Q: Which surface of thioredoxin does this antibody Fv cover?

Target sequence: MSIPEVIDASFHEEVIKSSRPVLVDFWAPWCGPCRMVAPIVDEIANEYKNKLKVVKVNTDENASTATEYGIRSIPTLMIFVKGEKVDTVIGAVPKSTLASTLGKHINNKTTMKQKQKTES

Starting design: VH: QVQLQQPGAELVKPGASVKMSCKASGYTFTNSIITWVKQRPGQGLEWIGDILPGGSDTNYNEKFKSKATLTVDTSSSTAYMQLRSLTSEDSAVYYCARRTLTEDIDEEPFYYWGQGTSVTVSS VL: DIVLTQSPVSLAVSLGQRATISCRASESNSKPSSGSTYWYQQKPGQAPKLLIYRASNLASGIPARFSGSGSRTDFTLTIHPVEADDVATYYCQQILLFLSTFGGGTKLEIK

A: It covers the active-site region, W30 to R35, and the neighboring loop from I71 to I74. Target residues carry no prefix, while H: and L: mark the binder's heavy and light chains, each numbered sequentially. All structures and effects here come from prediction, and none is confirmed by experiment.

Q: What does H:E103Y + L:S34K do?

A: Predicted binding is weaker. H:E103 in CDR-H3 makes a backbone hydrogen bond with I74, and L:S34 in CDR-L1 hydrogen-bonds to E61. The mutant has no reliable pose, so its contacts are unknown, and both mutations are dropped.

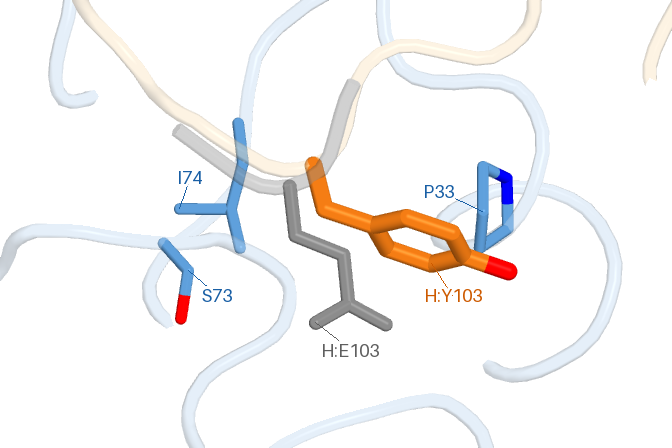
H:E103Y near P33, S73 and I74, with the old side chain gray, the new one orange and target residues blue. Dashes in these pictures mark polar contacts in a single prediction; the discussion ignores those that don't recur across predictions.

Q: And H:I105P + L:G35A?

A: This is predicted to be very damaging. H:I105 packs against I71, R72 and I74 and pairs backbones with R72, while L:G35 only grazes the target. Proline lacks an amide hydrogen, which may break that pairing, but the mutant's placement is uncertain.

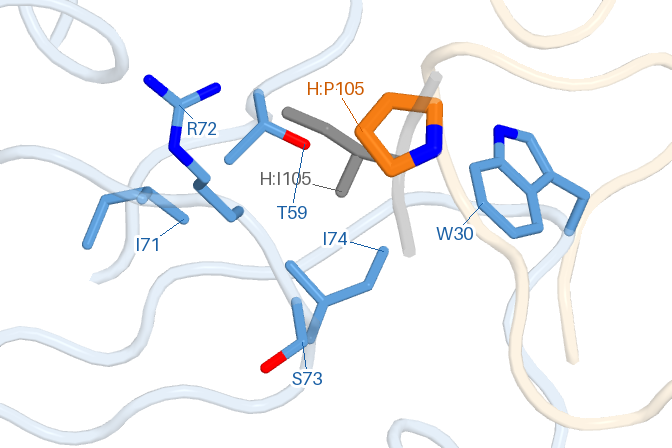
H:I105P overlaid on the earlier pose, near I71, R72 and I74.

Q: How does H:L101M + L:G35N fare?

A: It is a much poorer predicted binder. H:L101 rests on G32 and P33, where flexible methionine might fit less snugly. Without a dependable pose, neither mutation can be singled out.

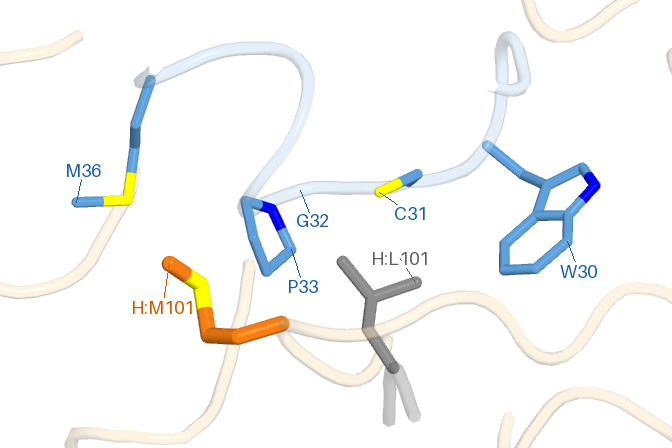
H:L101M overlaid on the earlier pose, near G32 and P33.

Q: What about H:D104E + L:I95W?

A: The pair is predicted to be damaging. H:D104 brushes R72 and S73, and L:I95 in CDR-L3 brushes P29. Such light contacts do not explain the loss, and the mutant's position is unresolved.

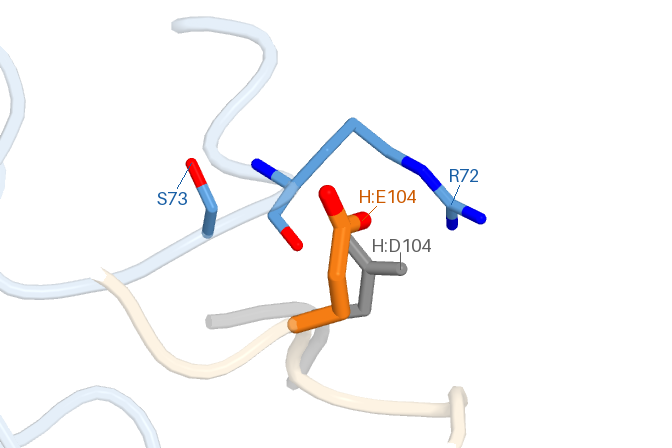
H:D104E beside R72 and S73.

Q: What comes of H:L101V + L:S34A + L:F98T?

A: Predicted binding is weaker. Shorter side chains could give up the packing of H:L101 on P33 and of L:F98 on R35 and A38, and alanine has no hydroxyl to offer E61. No trustworthy pose is available to check this.

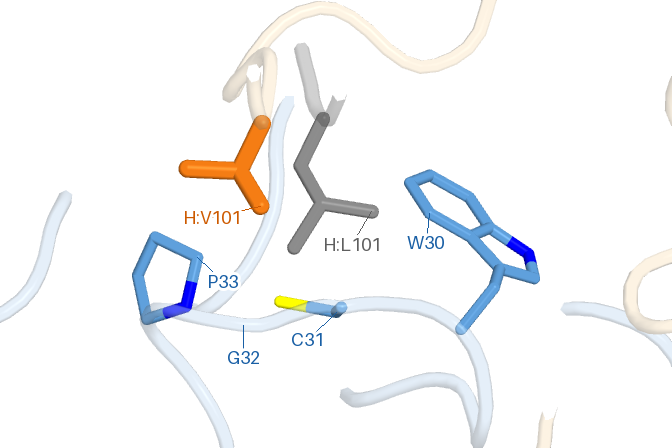
H:L101V near G32 and P33.

Q: And H:L52F + L:F98D?

A: Predicted binding is far weaker. H:L52 in CDR-H2 lies against R35 and M36, and L:F98 also packs on R35. Added bulk at one and charge at the other may spoil that fit, though the mutant cannot be placed reliably.

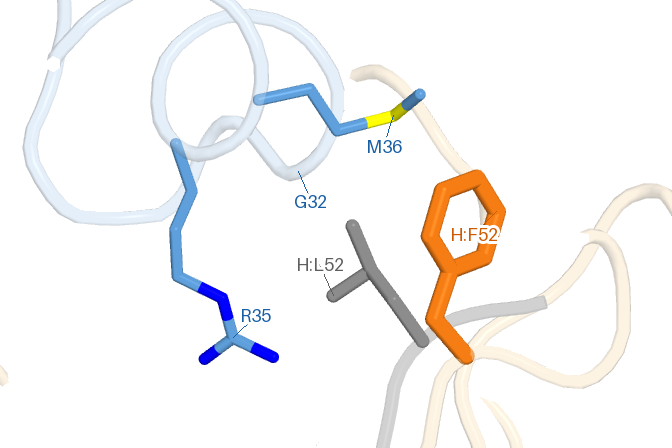
H:L52F overlaid on the earlier pose, near R35 and M36.

Q: What does L:G35R + L:I95H do?

A: It is predicted to be advantageous, and replaces the starting design as the best design so far. Both old residues scarcely reach the target. L:R35 now packs on W30 and forms a salt bridge with D60, while L:H95 hydrogen-bonds to the target's G32 backbone and R35. Either or both may help by supplying a partner for these polar groups.

The pose also shifts. H:I33 gains P33, H:W47 gains R35, and H:L52 trades R35 for V93. H:D57 loses its salt bridge with R35, and H:R99 its hydrogen bond to W30.

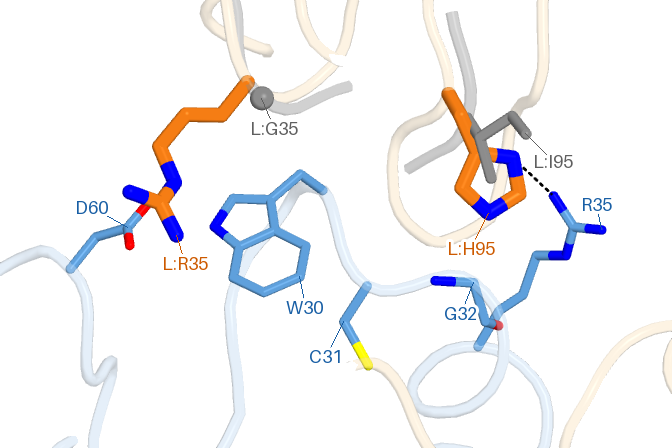
L:I95H and L:G35R near W30, G32, R35 and D60, with the old binder overlaid on the new pose.

Q: How about L:P32S + L:L96S?

A: This is a better predicted binder, and both serines are kept. L:32 has no stable target contact either way, and L:96 stays marginal, so the effect may be indirect, through loop shape. H:N59 gains packing on M36 and L:S33 on P29, while H:L101 loses packing on A92, and L:H95 and L:L97 lose hydrogen bonds to the G32 and P29 backbones.

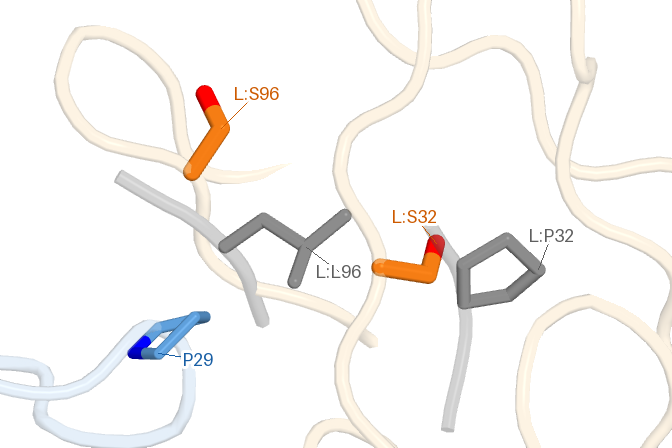
L:L96S and L:P32S with P29.

Q: And H:G55I + H:T102V + H:E103L?

A: Together they are predicted to be very damaging. H:G55 skims P94 and H:T102 packs on I90. H:E103 now lies against W30, C31 and P33 and hydrogen-bonds to the G32 backbone, a bond leucine's side chain cannot make. That is a possible cause, but the mutant's pose is uncertain.

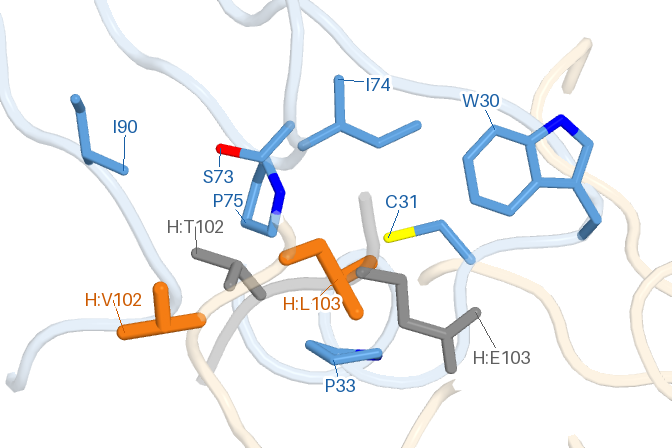
H:E103L and H:T102V overlaid on the earlier pose, near W30, P33, I74 and I90.

Q: What happens with H:T102V + H:F110K + L:F98T?

A: Predicted binding is stronger, making this the best design so far. H:V102 packs on S73, I74 and G91 instead of I90, and swapping a hydroxyl for a methyl may suit this largely nonpolar patch. H:110 remains out of steady contact and L:98 still just grazes R35. L:H95 gains packing on W30, and L:L97 on C34. The credit cannot be divided, and H:T102V and L:F98T also appear in poorer mutants.

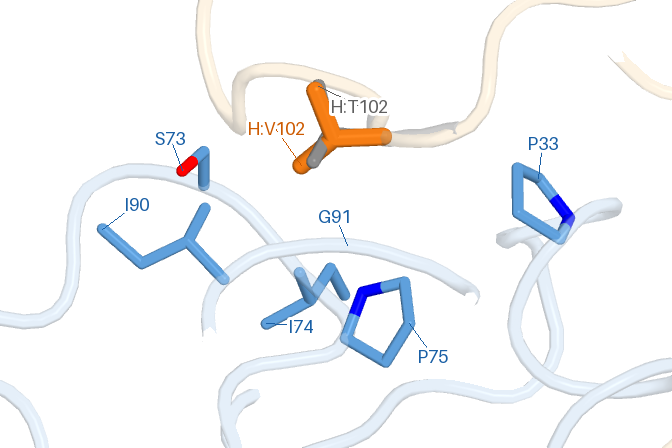
H:T102V near S73, I74, I90 and G91.

Q: What about H:E103L + H:D106Y?

A: It is a much poorer predicted binder, with no credible pose. H:D106 only brushes R72, so suspicion falls more on losing the glutamate's hydrogen bond to G32.

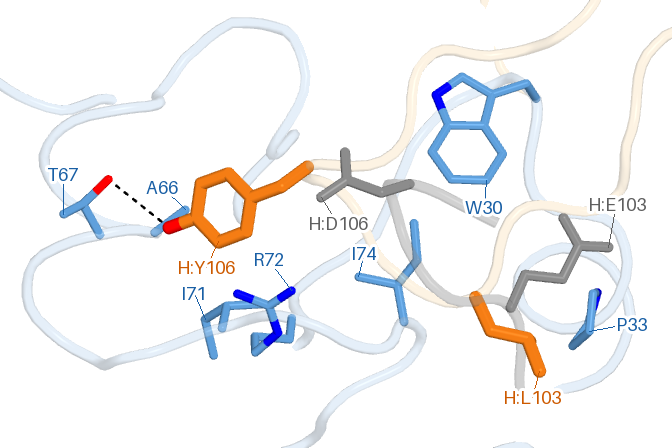
H:E103L and H:D106Y near W30, P33 and R72.

Q: And H:G55I + H:L101A?

A: Predicted binding is far weaker. H:I55 packs on P94, which glycine only skims, and H:A101 retains the backbone hydrogen bond with A92. However, H:L52 loses V93 and P94, and H:W47 loses R35. Isoleucine may crowd out its neighbor, or the leucine's bulk may be missed. New packing by H:D50 on M36 and H:I105 on T59 and I74 apparently does not compensate.

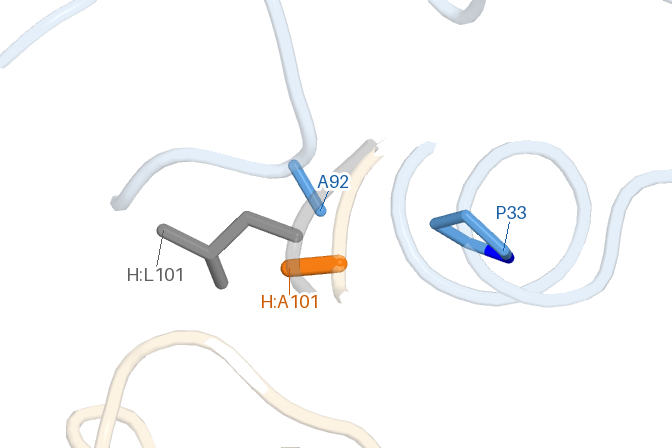
H:L101A beside P33 and A92.

Q: How does H:G55I + H:E103L fare?

A: It is predicted to be very damaging and cannot be positioned reliably. It combines possible crowding near P94 with loss of the polar side chain by G32, and either could be responsible.

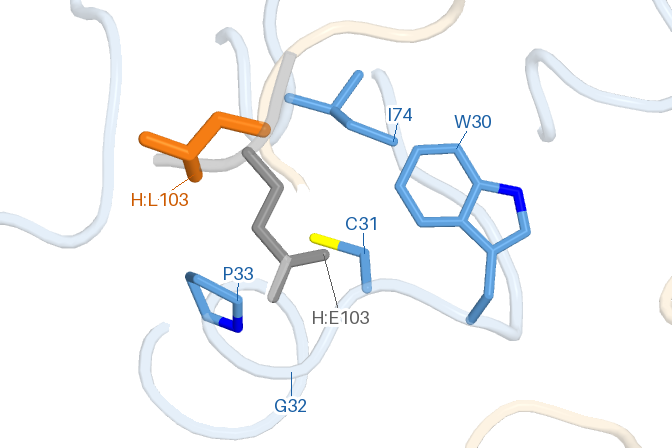
H:E103L near G32, P33 and I74.

Q: What does H:V102M + L:R54W do?

A: This is a poorer predicted binder. H:M102 keeps S73 and G91 but exchanges I74 for I90. L:R54 in CDR-L2 packs on W30, whereas L:W54 finds no lasting contact. H:I105 and L:Y38 also lose W30, and L:R35 its salt bridge with D60, suggesting a looser grip around the target's tryptophan.

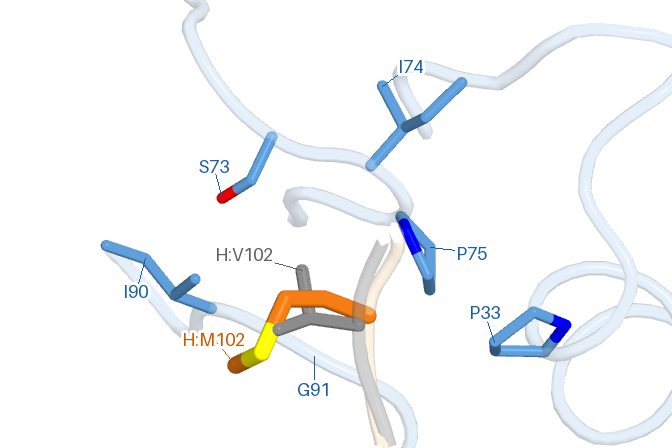
H:V102M near S73, I74, I90 and G91.

Q: And H:G54I + H:E103L + L:L97E?

A: Predicted binding is far weaker, and the pose is unresolved. H:G54 lightly touches P94, H:E103 bonds to G32, and L:L97 packs on W27, C34 and A38, a nonpolar patch likely to suit glutamate poorly.

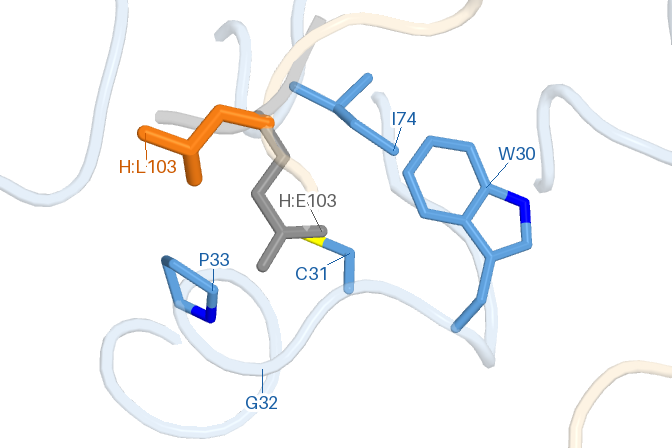
H:E103L near W30, G32 and P33.

Q: What about H:G54I + H:E103L?

A: This too is predicted to be very damaging, again without a dependable pose, so the large loss does not require L:L97E. Bulk near P94 and the missing glutamate both remain plausible causes.

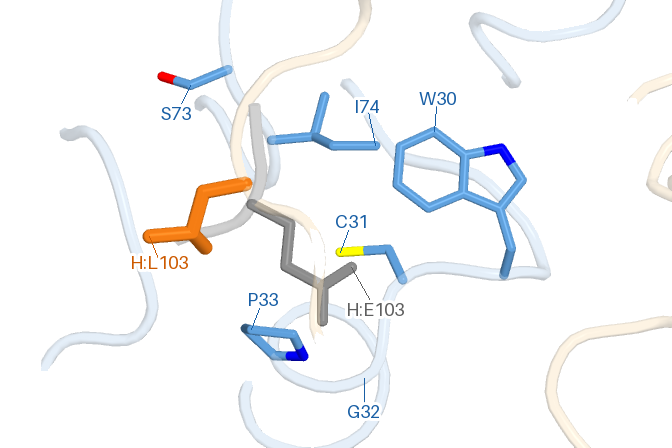
H:E103L near G32, S73 and I74.

Q: Which design is best overall?

A: The one carrying H:T102V + H:F110K + L:P32S + L:G35R + L:I95H + L:L96S + L:F98T. It is a far better predicted binder than the start, and its interface is modelled with confidence.

Final design: VH: QVQLQQPGAELVKPGASVKMSCKASGYTFTNSIITWVKQRPGQGLEWIGDILPGGSDTNYNEKFKSKATLTVDTSSSTAYMQLRSLTSEDSAVYYCARRTLVEDIDEEPKYYWGQGTSVTVSS VL: DIVLTQSPVSLAVSLGQRATISCRASESNSKSSSRSTYWYQQKPGQAPKLLIYRASNLASGIPARFSGSGSRTDFTLTIHPVEADDVATYYCQQHSLTLSTFGGGTKLEIK

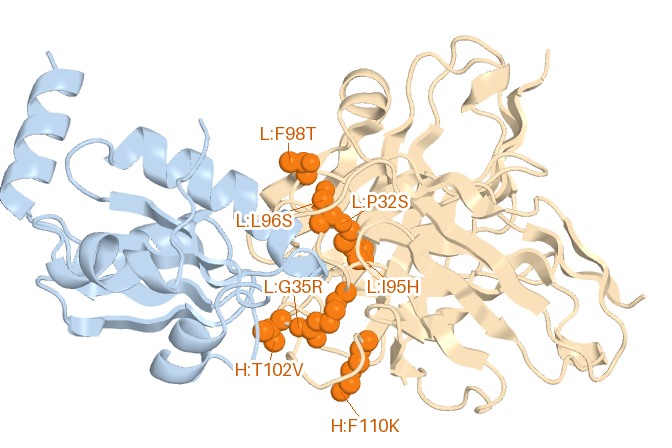
The final complex, with the target pale blue, the binder pale orange and side chains that differ from the start as orange spheres.

Q: What does this target want from a binder?

A: The predictions favor enclosing W30, with arginines at L:35 and L:54 packing on it, L:R35 reaching D60, and L:S36 and L:Y38 bonding to the W30 backbone. The target's R35 takes polar partners in H:D50 and L:H95. CDR-H3 pairs backbones with A92, I74 and R72 through H:L101, H:E103 and H:I105, with glutamate also bonding to G32. Aliphatic side chains suit the nonpolar patches: H:V102 by I74, H:L52 by M36 and P94, and L:L97 by W27.

The predictions disfavor leucine or tyrosine at H:103, proline at H:105, isoleucine at H:54 or H:55, and replacing H:L101, L:R54 or L:L97. Every mutant changes several residues, so these preferences for single positions remain inferences.